The target is a bacterial addiction module toxin of the HicA family.

Target sequence: MGDRIRRMNARQVEAILARYGFDLISQKGSHRKWRNSQQNLQVIVPYHKGRDLPIGTLRNIFVSADIPESEWKG

Starting antibody Fv, with heavy (HC) and light (LC) chains each numbered sequentially: VH: EVQLVQSGAEVKKPGSSVKVSCKASGYTITDGYMHWVRQAPGQGLEWIGEIRPKFDQINYNQKFKDRATLTVDKSTSTAYMELSSLRSEDTAVYYCARLNLMGLNYNALDIWGQGTLVTVSS VL: DIQMTQSPSSVSASVGDRVTITCKASQGISIYLAWYQQKPGKSPKLLIYADGNLQSGVPSRFSDSGSGTDFTLTISSLQPEDFATYFCQQRLDGLSTFGGGTKVEIK

Predicted structure:
């Protein structure tokens, strides 16, 4: 229960990335590249308007971006 | 209520500098970027630059990077824009505007200051 | 630098008309476009942010369509209070550019 990954669409994921120092640096097709230059991290967010990301994709993004679990689980 | 309150109008001579202040209230100034945008009489909006106080990140419009300096005093929640080597074409209203990273409108300027008229004349 | 070309520069229209304003980016900016309204003597006001979302308090007659490079702001039924200048704005990689503006005049 407390370990459940929250359901999110791409814009909600990107809002969290922005708070953690990531900026959108490019997009190709449905894939948006976000970079945190201070930590030298990059992640790709797939964008499909109005749809939640698959849970596995969401987890991979936040783990790769080093985002605290409190932001995406609960 | 979120507010950005700017310093008053200024009249400057060519070759001098101006420093415009923008005091933020109703939110934490490190939760976003502060942008500076100017508008010459009868003209459109021209972006000067942005500063993110949390990480000391500053990006300038290349046109202004040699003359503009953006700073933030976190202890007073006040952003500053200084423009040096003023010319008559720098006569404009100067706005500060917030990019809020704590909302879904994180690409846009949701709160604007009232504007500061800077007149550069002999 | 990404250039934003906004057209038309001005439009005269009657109350009730459908008004469209376009912005074209010199390269792809995805959904990362915002629209602002500015009335004479006032600061700009955010209307629309990323992916066509209306800012709180903005009437539903305002809408955005497009992605990539070509974007259109539509006012579905022009009201007297919509007399203003409209600007588009993009921000990518920490660099922002405004369109040149469109003045909407009520006949």
């Amino acid at each position: 229960m407390g370990d459940r990954i929250r359901r999110m669409n791409a814009r909600q994921v990107e809002a969290i990335l922005a708070r953690y120092g990531f900026d959108l640096i490019s997009q190709k097709g449905s894939h948006r590249k976000w970079r945190n230059s201070q930590q030298n991290l990059q992640v790709i967010v797939p964008y499909h308007k109005g749809r939640d990301l698959p849970i596995g994709t969401l987890r991979n993004i936040f783990v790769s971006a080093d985002i605290p679990e409190s932001e995406w689980k609960g | 209520e979120v507010q950005l309150v700017q310093s008053g109008a200024e009249v400057k001579k060519p070759g001098s500098s101006v420093k415009v202040s923008c005091k933020a209230s109703g939110y934490t100034i490190t939760d976003g970027y502060m942008h500076w945008v100017r508008q010459a009489p009868g003209q459109g909006l021209e972006w000067i630059g942005e500063i993110r106080p949390k990480f000391d990140q500053i990006n300038y419009n290349q046109k202004f990077k040699d003359r503009a300096t953006l700073t933030v005093d976190k202890s007073t929640s006040t952003a500053y824009m200084e423009l040096s080597s003023l010319r008559s074409e720098d006569t404009a209203v100067y706005y500060c505007a917030r990019l809020n990273l704590m909302g879904l409108n994180y690409n846009a300027l949701d709160i604007w200051g009232q504007g500061t008229l800077v007149t550069v004349s002999s | 630098d990404i250039q934003m070309t906004q057209s038309p520069s001005s439009v005269s229209a009657s109350v009730g008309d459908r008004v469209t304003i376009t912005c074209k980016a010199s390269q792809g900016i995805s959904i990362y476009l915002a629209w602002y309204q500015q009335k004479p003597g006032k600061s700009p006001k955010l209307l629309i942010y990323a992916d066509g979302n209306l800012q709180s308090g903005v009437p539903s007659r305002f809408s955005d369509s497009g992605s990539g490079t070509d974007f259109t702001l539509t006012i579905s039924s022009l009201q007297p209070e919509d007399f203003a200048t409209y600007f588009c704005q993009q921000r990518l990689d920490g660099l922002s550019t405004f369109g040149g503006g469109t003045k909407v005049e009520i006949k």

All structures and binding effects described here are computed predictions, not measurements.

## Trial 1: LC R91->P

What happens when LC R91->P puts a proline in CDR-L3?

Result: Predicted binding is far weaker than for the starting design. LC R91 forms a salt bridge with target D23, which proline cannot do. The variant has no reliable pose, so the lost charge and a constrained backbone are only possible causes.

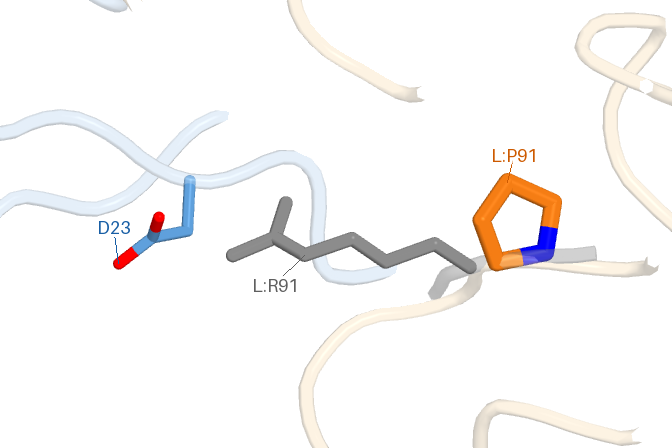
LC R91->P is shown by target D23, with the old side chain gray, the new one orange and the target blue. Only one of the repeated predictions is pictured each time, with dashes for its possible hydrogen bonds; the text follows the consensus of the predictions, so the two can differ.

## Trial 2: LC S30->Y

How does a larger side chain fare in CDR-L1, with LC S30->Y?

Result: It comes out behind in the prediction. The serine lies against target Q27 and hydrogen-bonds to it. Tyrosine may be too large to do the same, though its placement is uncertain.

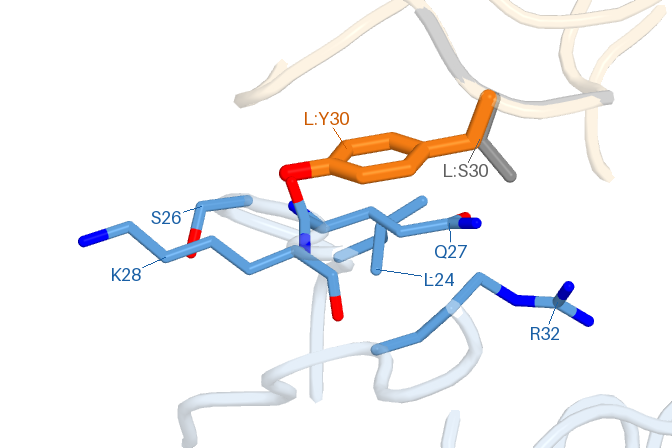
LC S30->Y is overlaid on the earlier pose, near target S26, Q27 and R32.

## Trial 3: LC N53->T

Does exchanging an amide for a hydroxyl in CDR-L2, LC N53->T, matter?

Result: The mutation is predicted to be helpful, giving the best design so far. Asparagine only grazes target R11, whereas threonine hydrogen-bonds to it. Nearby, LC D51 switches its salt bridge from target K49 to R11 and gains a backbone hydrogen bond with K49. A better hold on R11 plausibly explains the gain.

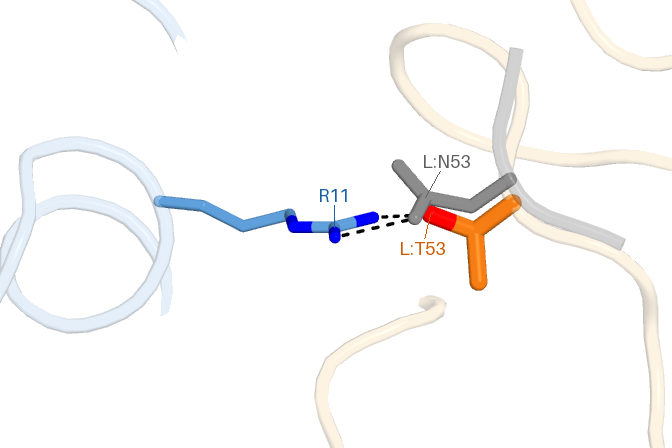
LC N53->T is shown beside target R11.

## Trial 4: HC L104->I / LC S30->L

What follows from HC L104->I / LC S30->L, in CDR-H3 and CDR-L1?

Result: Computed binding goes down. HC I104 stays against target R11 and adds a backbone hydrogen bond there, but loses leucine's contact with target Q12. LC L30 still rests on target Q27 and gains a backbone hydrogen bond to target R32. Elsewhere, HC F55 gains contacts while LC D51 loses its packing with target Y47. Neither mutation can be blamed alone.

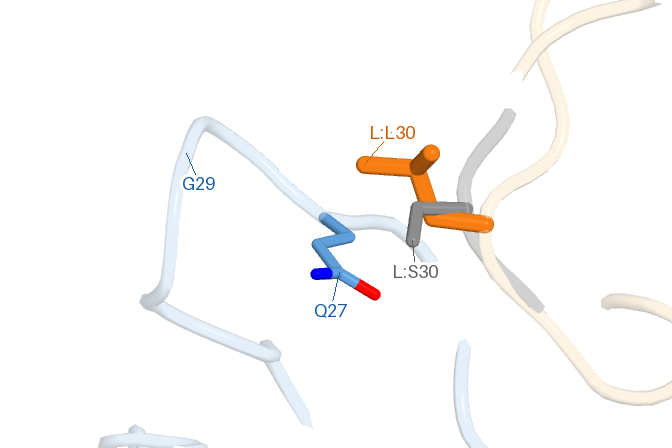
LC S30->L is shown with target Q27 and G29.

## Trial 5: LC L92->F

Leucine or an aromatic ring in CDR-L3: what does LC L92->F show?

Result: Predicted binding is weaker with the ring. Both residues lie against target L24 and I25, so the local contacts do not explain it. LC D51 loses its packing with target Y47, hinting that the extra bulk shifts the fit.

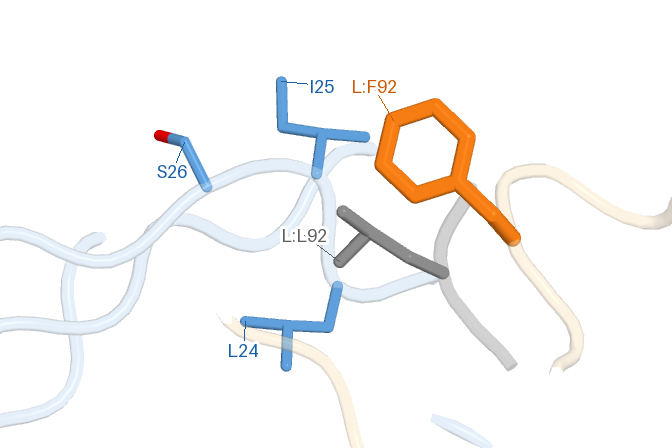
LC L92->F is shown with target L24, I25 and S26.

## Trial 6: HC G103->R

What if a CDR-H3 glycine acquires a long, charged side chain, HC G103->R?

Result: This is predicted to be very harmful. Glycine sits just within reach of target A15, and the variant cannot be placed with confidence. Arginine may crowd the target's arginine-bearing helix, or the loop may need glycine's flexibility.

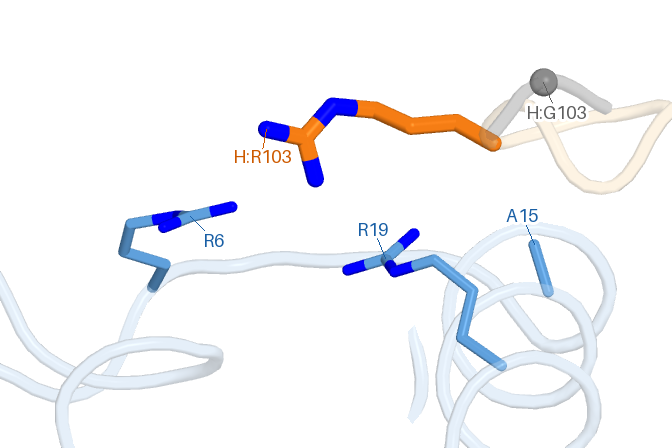
HC G103->R is overlaid on the earlier pose, near target R6, A15 and R19.

## Trial 7: LC D51->F / LC R91->N

How does the design respond when LC D51->F / LC R91->N removes charges from CDR-L2 and CDR-L3?

Result: Computed binding goes down steeply. LC D51 pairs with target R11 and hydrogen-bonds to target Y47 and K49, while LC R91 pairs with target D23. Neither replacement can form a salt bridge, a likely cost, but no dependable pose emerges and their effects cannot be separated.

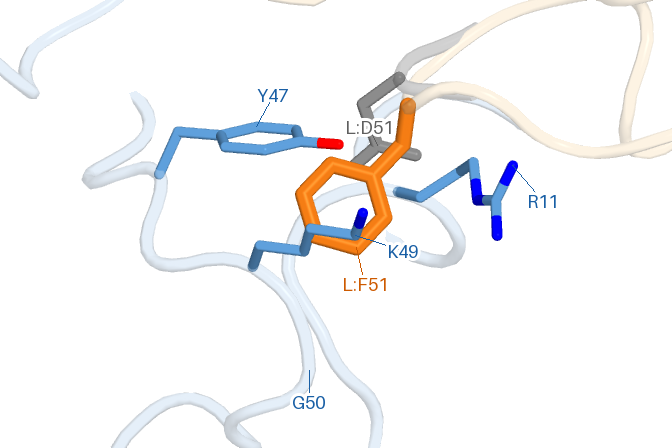
LC D51->F is overlaid on the earlier pose, near target R11, Y47 and K49.

## Trial 8: HC M102->Y

What does a ring do in place of a flexible chain in CDR-H3, with HC M102->Y?

Result: The variant comes out behind in the prediction. Both residues rest against target R19, so the contacts offer no explanation. Methionine may simply mold itself better to the long arginine side chain.

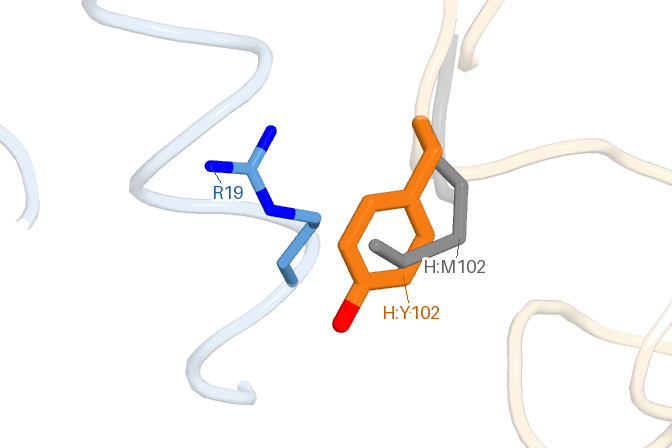
HC M102->Y is shown beside target R19.

## Trial 9: HC Y106->F / LC Y32->T

What comes of replacing tyrosines in CDR-H3 and CDR-L1, HC Y106->F / LC Y32->T?

Result: Predicted binding is stronger, and both mutations carry forward. Each tyrosine gives up a hydrogen bond to target E14. HC F106 keeps the packing against target R11, E14, A15 and W34 and reaches A18, while LC T32 hydrogen-bonds to target R32 instead of leaning on it. Target R11 trades its bonds with LC D51 and T53 for hydrogen bonds with HC L104 and N107. The credit belongs to the pair.

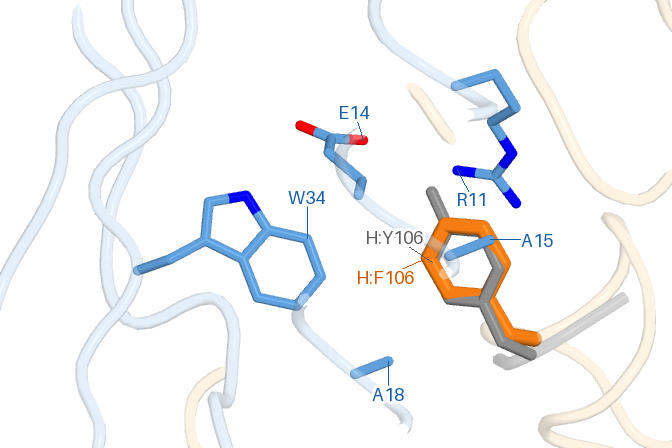
HC Y106->F is shown among target R11, E14, A15, A18 and W34.

## Trial 10: LC D51->Y

How does tyrosine compare with aspartate in CDR-L2, with LC D51->Y?

Result: It comes out far behind in the prediction. Aspartate packs and hydrogen-bonds with target Y47 and K49. Tyrosine leaves K49, lies against target R11 and Y47, and hydrogen-bonds to target E14 and R32. R11 regains LC T53 but loses contacts with HC L104, F106 and N107, suggesting that the ring disrupts the hold of CDR-H3.

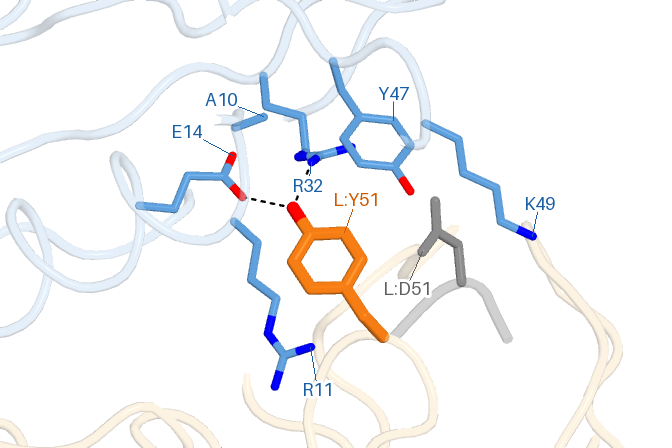
LC D51->Y is shown with target R11, E14, R32, Y47 and K49.

## Trial 11: LC I31->D

What happens when a hydrophobic CDR-L1 residue turns acidic, LC I31->D?

Result: Computed binding goes up, making this the best design so far. Aspartate keeps isoleucine's packing and backbone hydrogen bond with target Q27, drops the contact with target Y47, and adds a side-chain hydrogen bond to Q27. That polar match seems to outweigh changes at target D23, which loses its bond to HC Y33 and now sits near the like-charged LC D93.

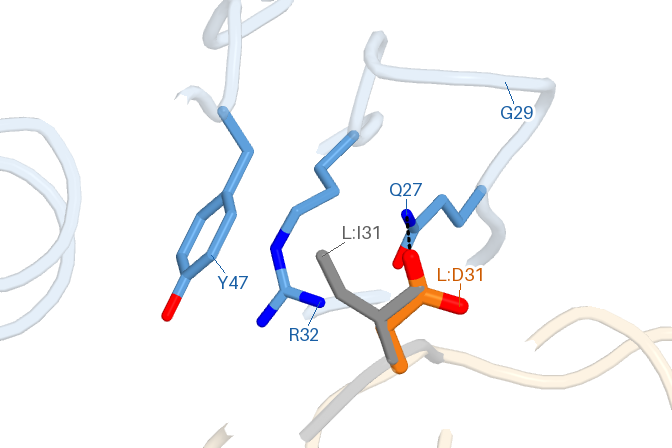
LC I31->D is shown with target Q27, G29, R32 and Y47.

## Trial 12: HC F106->Y

Does restoring the hydroxyl in CDR-H3, HC F106->Y, make a difference?

Result: It is predicted to be harmful. The ring touches the same residues and hydrogen-bonds to target E14, while target D23 regains HC Y33 and is no longer close to LC D93. These apparently favorable changes do not explain the loss. Perhaps shielding the hydroxyl from water costs more than its bond repays.

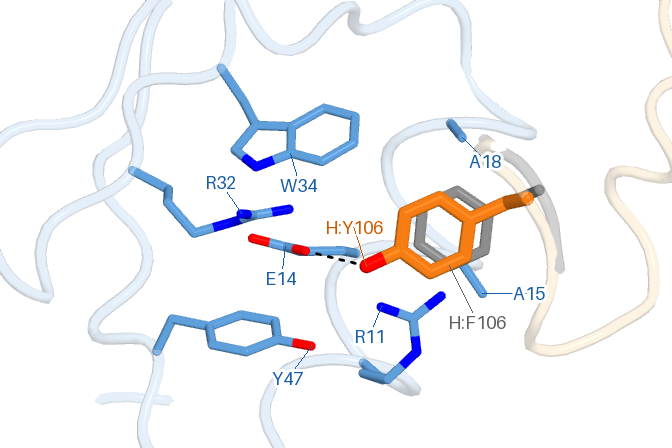
HC F106->Y is shown among target R11, E14, A15 and W34.

## Trial 13: HC F106->N

And what about a small polar residue at the same position, HC F106->N?

Result: Predicted binding is much weaker. Phenylalanine nestles against target R11, E14, A15 and W34, whereas asparagine only skims E14, A15 and A18. Target R11 also shifts from HC N107 back to LC D51 and T53. Losing the ring's broad packing surface is the likeliest cause.

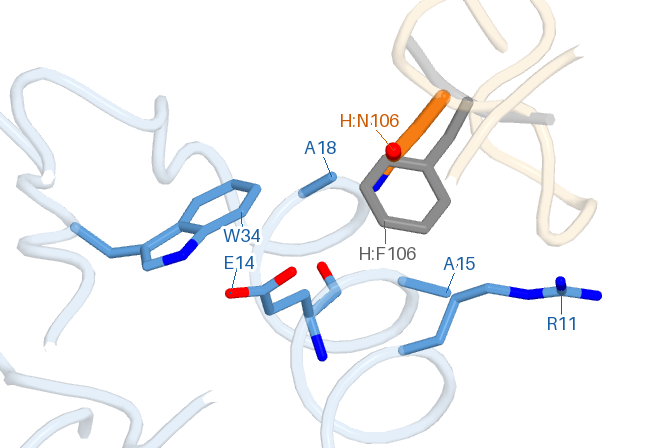
HC F106->N is shown with target R11, E14, A15, A18 and W34.

## Trial 14: LC D93->H

What is the effect of removing an acid from CDR-L3, with LC D93->H?

Result: Computed binding goes down sharply. Histidine keeps the backbone-to-backbone hydrogen bond with target L24 and the packing against target I25, and ends the like-charge approach to target D23. However, LC D31 loses its hydrogen bonds and packing with target Q27, so the damage may be indirect.

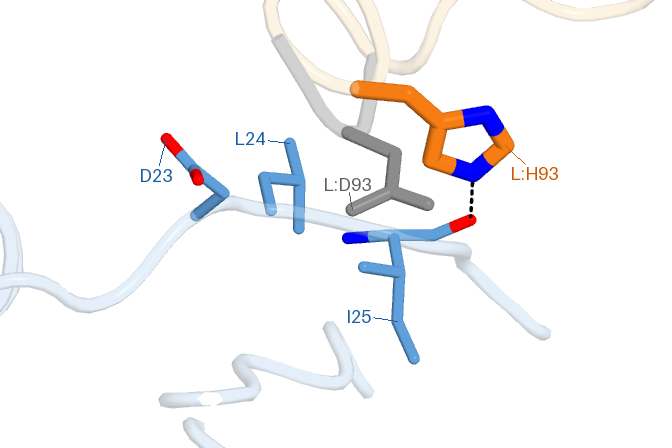
LC D93->H is shown with target D23, L24 and I25.

## Trial 15: LC I29->T

How does a smaller, more polar residue fare in CDR-L1, with LC I29->T?

Result: It is predicted to be harmless but no real gain, so isoleucine stays. Either residue makes only glancing contact with target Q27, which fits a position contributing little directly.

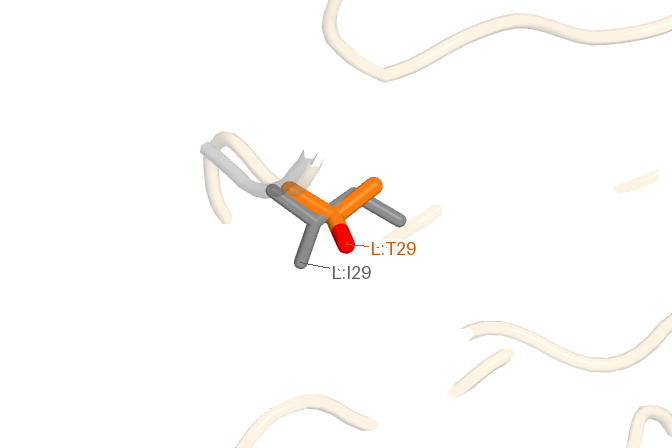
LC I29->T is shown with no target residue near enough to draw.

## Trial 16: HC L104->W / LC R91->M

What does HC L104->W / LC R91->M do, changing CDR-H3 and CDR-L3 together?

Result: The pair comes out far behind in the prediction, and in a different pose. Where HC L104 meets target R11 and Q12, tryptophan lies on a patch including target S26, H31 and I44. LC M91 makes a backbone hydrogen bond to target N60 in place of the salt bridge with target D23. Either mutation, or both, could have displaced the binder.

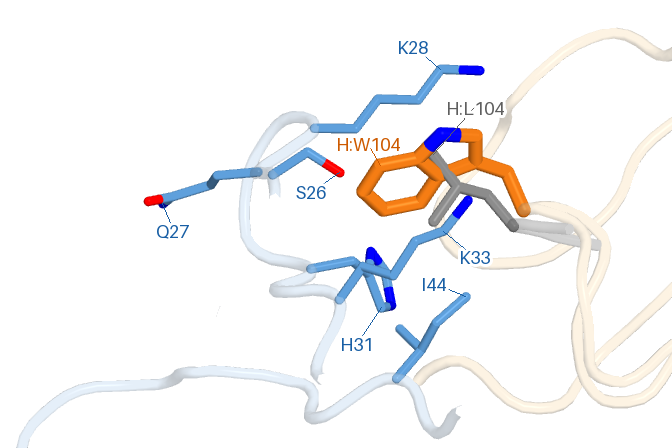
HC L104->W is shown near target S26, Q27, H31 and I44, with the old binder overlaid on the new pose.

## Trial 17: HC F106->Y / LC Y49->E

What if the CDR-H3 tyrosine returns alongside a framework mutation, HC F106->Y / LC Y49->E?

Result: Predicted binding is essentially unchanged, and neither mutation is kept. HC Y106 again hydrogen-bonds to target E14, and LC E49 forms a salt bridge with target R11, which LC Y49 hardly reaches. Among other shifts, HC N107 and LC T32 lose their hydrogen bonds to the target. Since HC F106->Y alone is unfavorable, the glutamate probably offsets its cost.

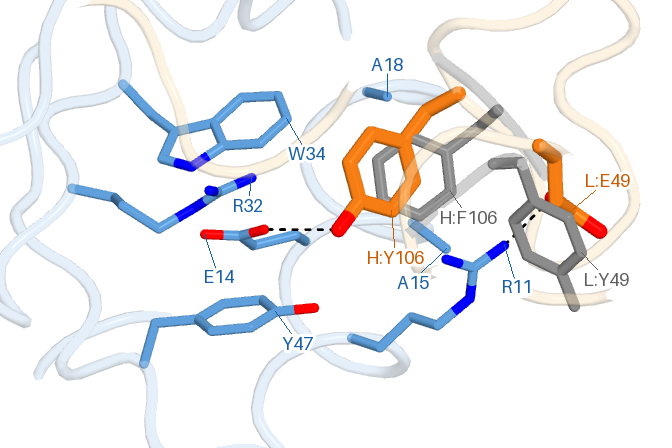
HC F106->Y / LC Y49->E is shown with target R11, E14, A15, A18 and W34.

## Trial 18: LC L92->P

How does CDR-L3 respond to LC L92->P?

Result: The mutation is predicted to be very harmful. Leucine covers target L24 and I25, while proline only brushes L24. The lost hydrophobic packing probably matters, and proline may also distort the loop.

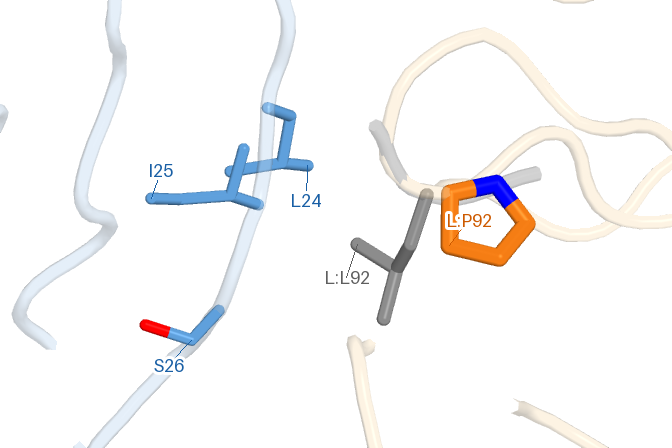
LC L92->P is shown with target L24, I25 and S26.

## What the target wants from a binder

The best design overall carries HC Y106->F / LC I31->D / LC Y32->T / LC N53->T, and its predicted binding is far stronger than that of the start, with a confidently modelled interface.

Final sequence: VH: EVQLVQSGAEVKKPGSSVKVSCKASGYTITDGYMHWVRQAPGQGLEWIGEIRPKFDQINYNQKFKDRATLTVDKSTSTAYMELSSLRSEDTAVYYCARLNLMGLNFNALDIWGQGTLVTVSS VL: DIQMTQSPSSVSASVGDRVTITCKASQGISDTLAWYQQKPGKSPKLLIYADGTLQSGVPSRFSDSGSGTDFTLTISSLQPEDFATYFCQQRLDGLSTFGGGTKVEIK

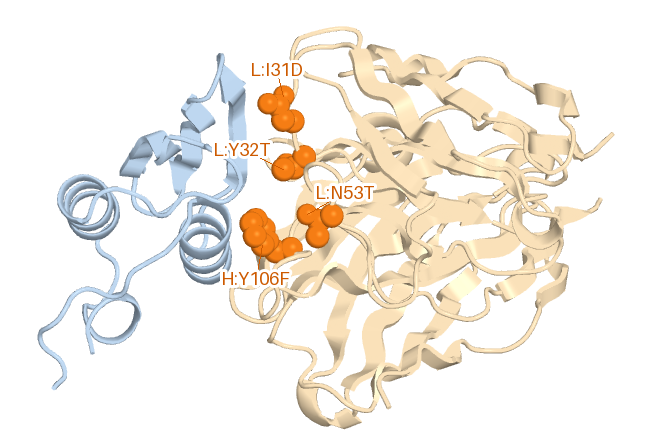
The whole final complex shows the target in pale blue, the binder in pale orange and the side chains that differ from the start as orange spheres.

Along the target's helix, the predictions favor hydrophobic side chains from CDR-H3. HC 106 does best with an aromatic ring against target R11, E14, A15 and W34, with phenylalanine ahead of tyrosine and far ahead of asparagine. Methionine is preferred to tyrosine at HC 102, and glycine to arginine at HC 103. HC L104 and N107 hold target R11, though neither is tested alone.

Along the target's strands, they favor the positive LC R91 opposite target D23, leucine at LC 92 against target L24 and I25, and aspartate over histidine at LC 93. Small polar residues suit the other light-chain loops: LC S30 and D31 near target Q27, LC D51 at target Y47 and K49, and LC T32, tested only in a pair, at target R32. LC T53 helps when introduced, although its bond to target R11 does not persist.

The predictions argue against proline at LC 91 or 92 and bulky rings at LC 30, 51 or 92. They also favor judging a mutation by the whole interface, since a new hydrogen bond or a relieved repulsion can still come with weaker computed binding.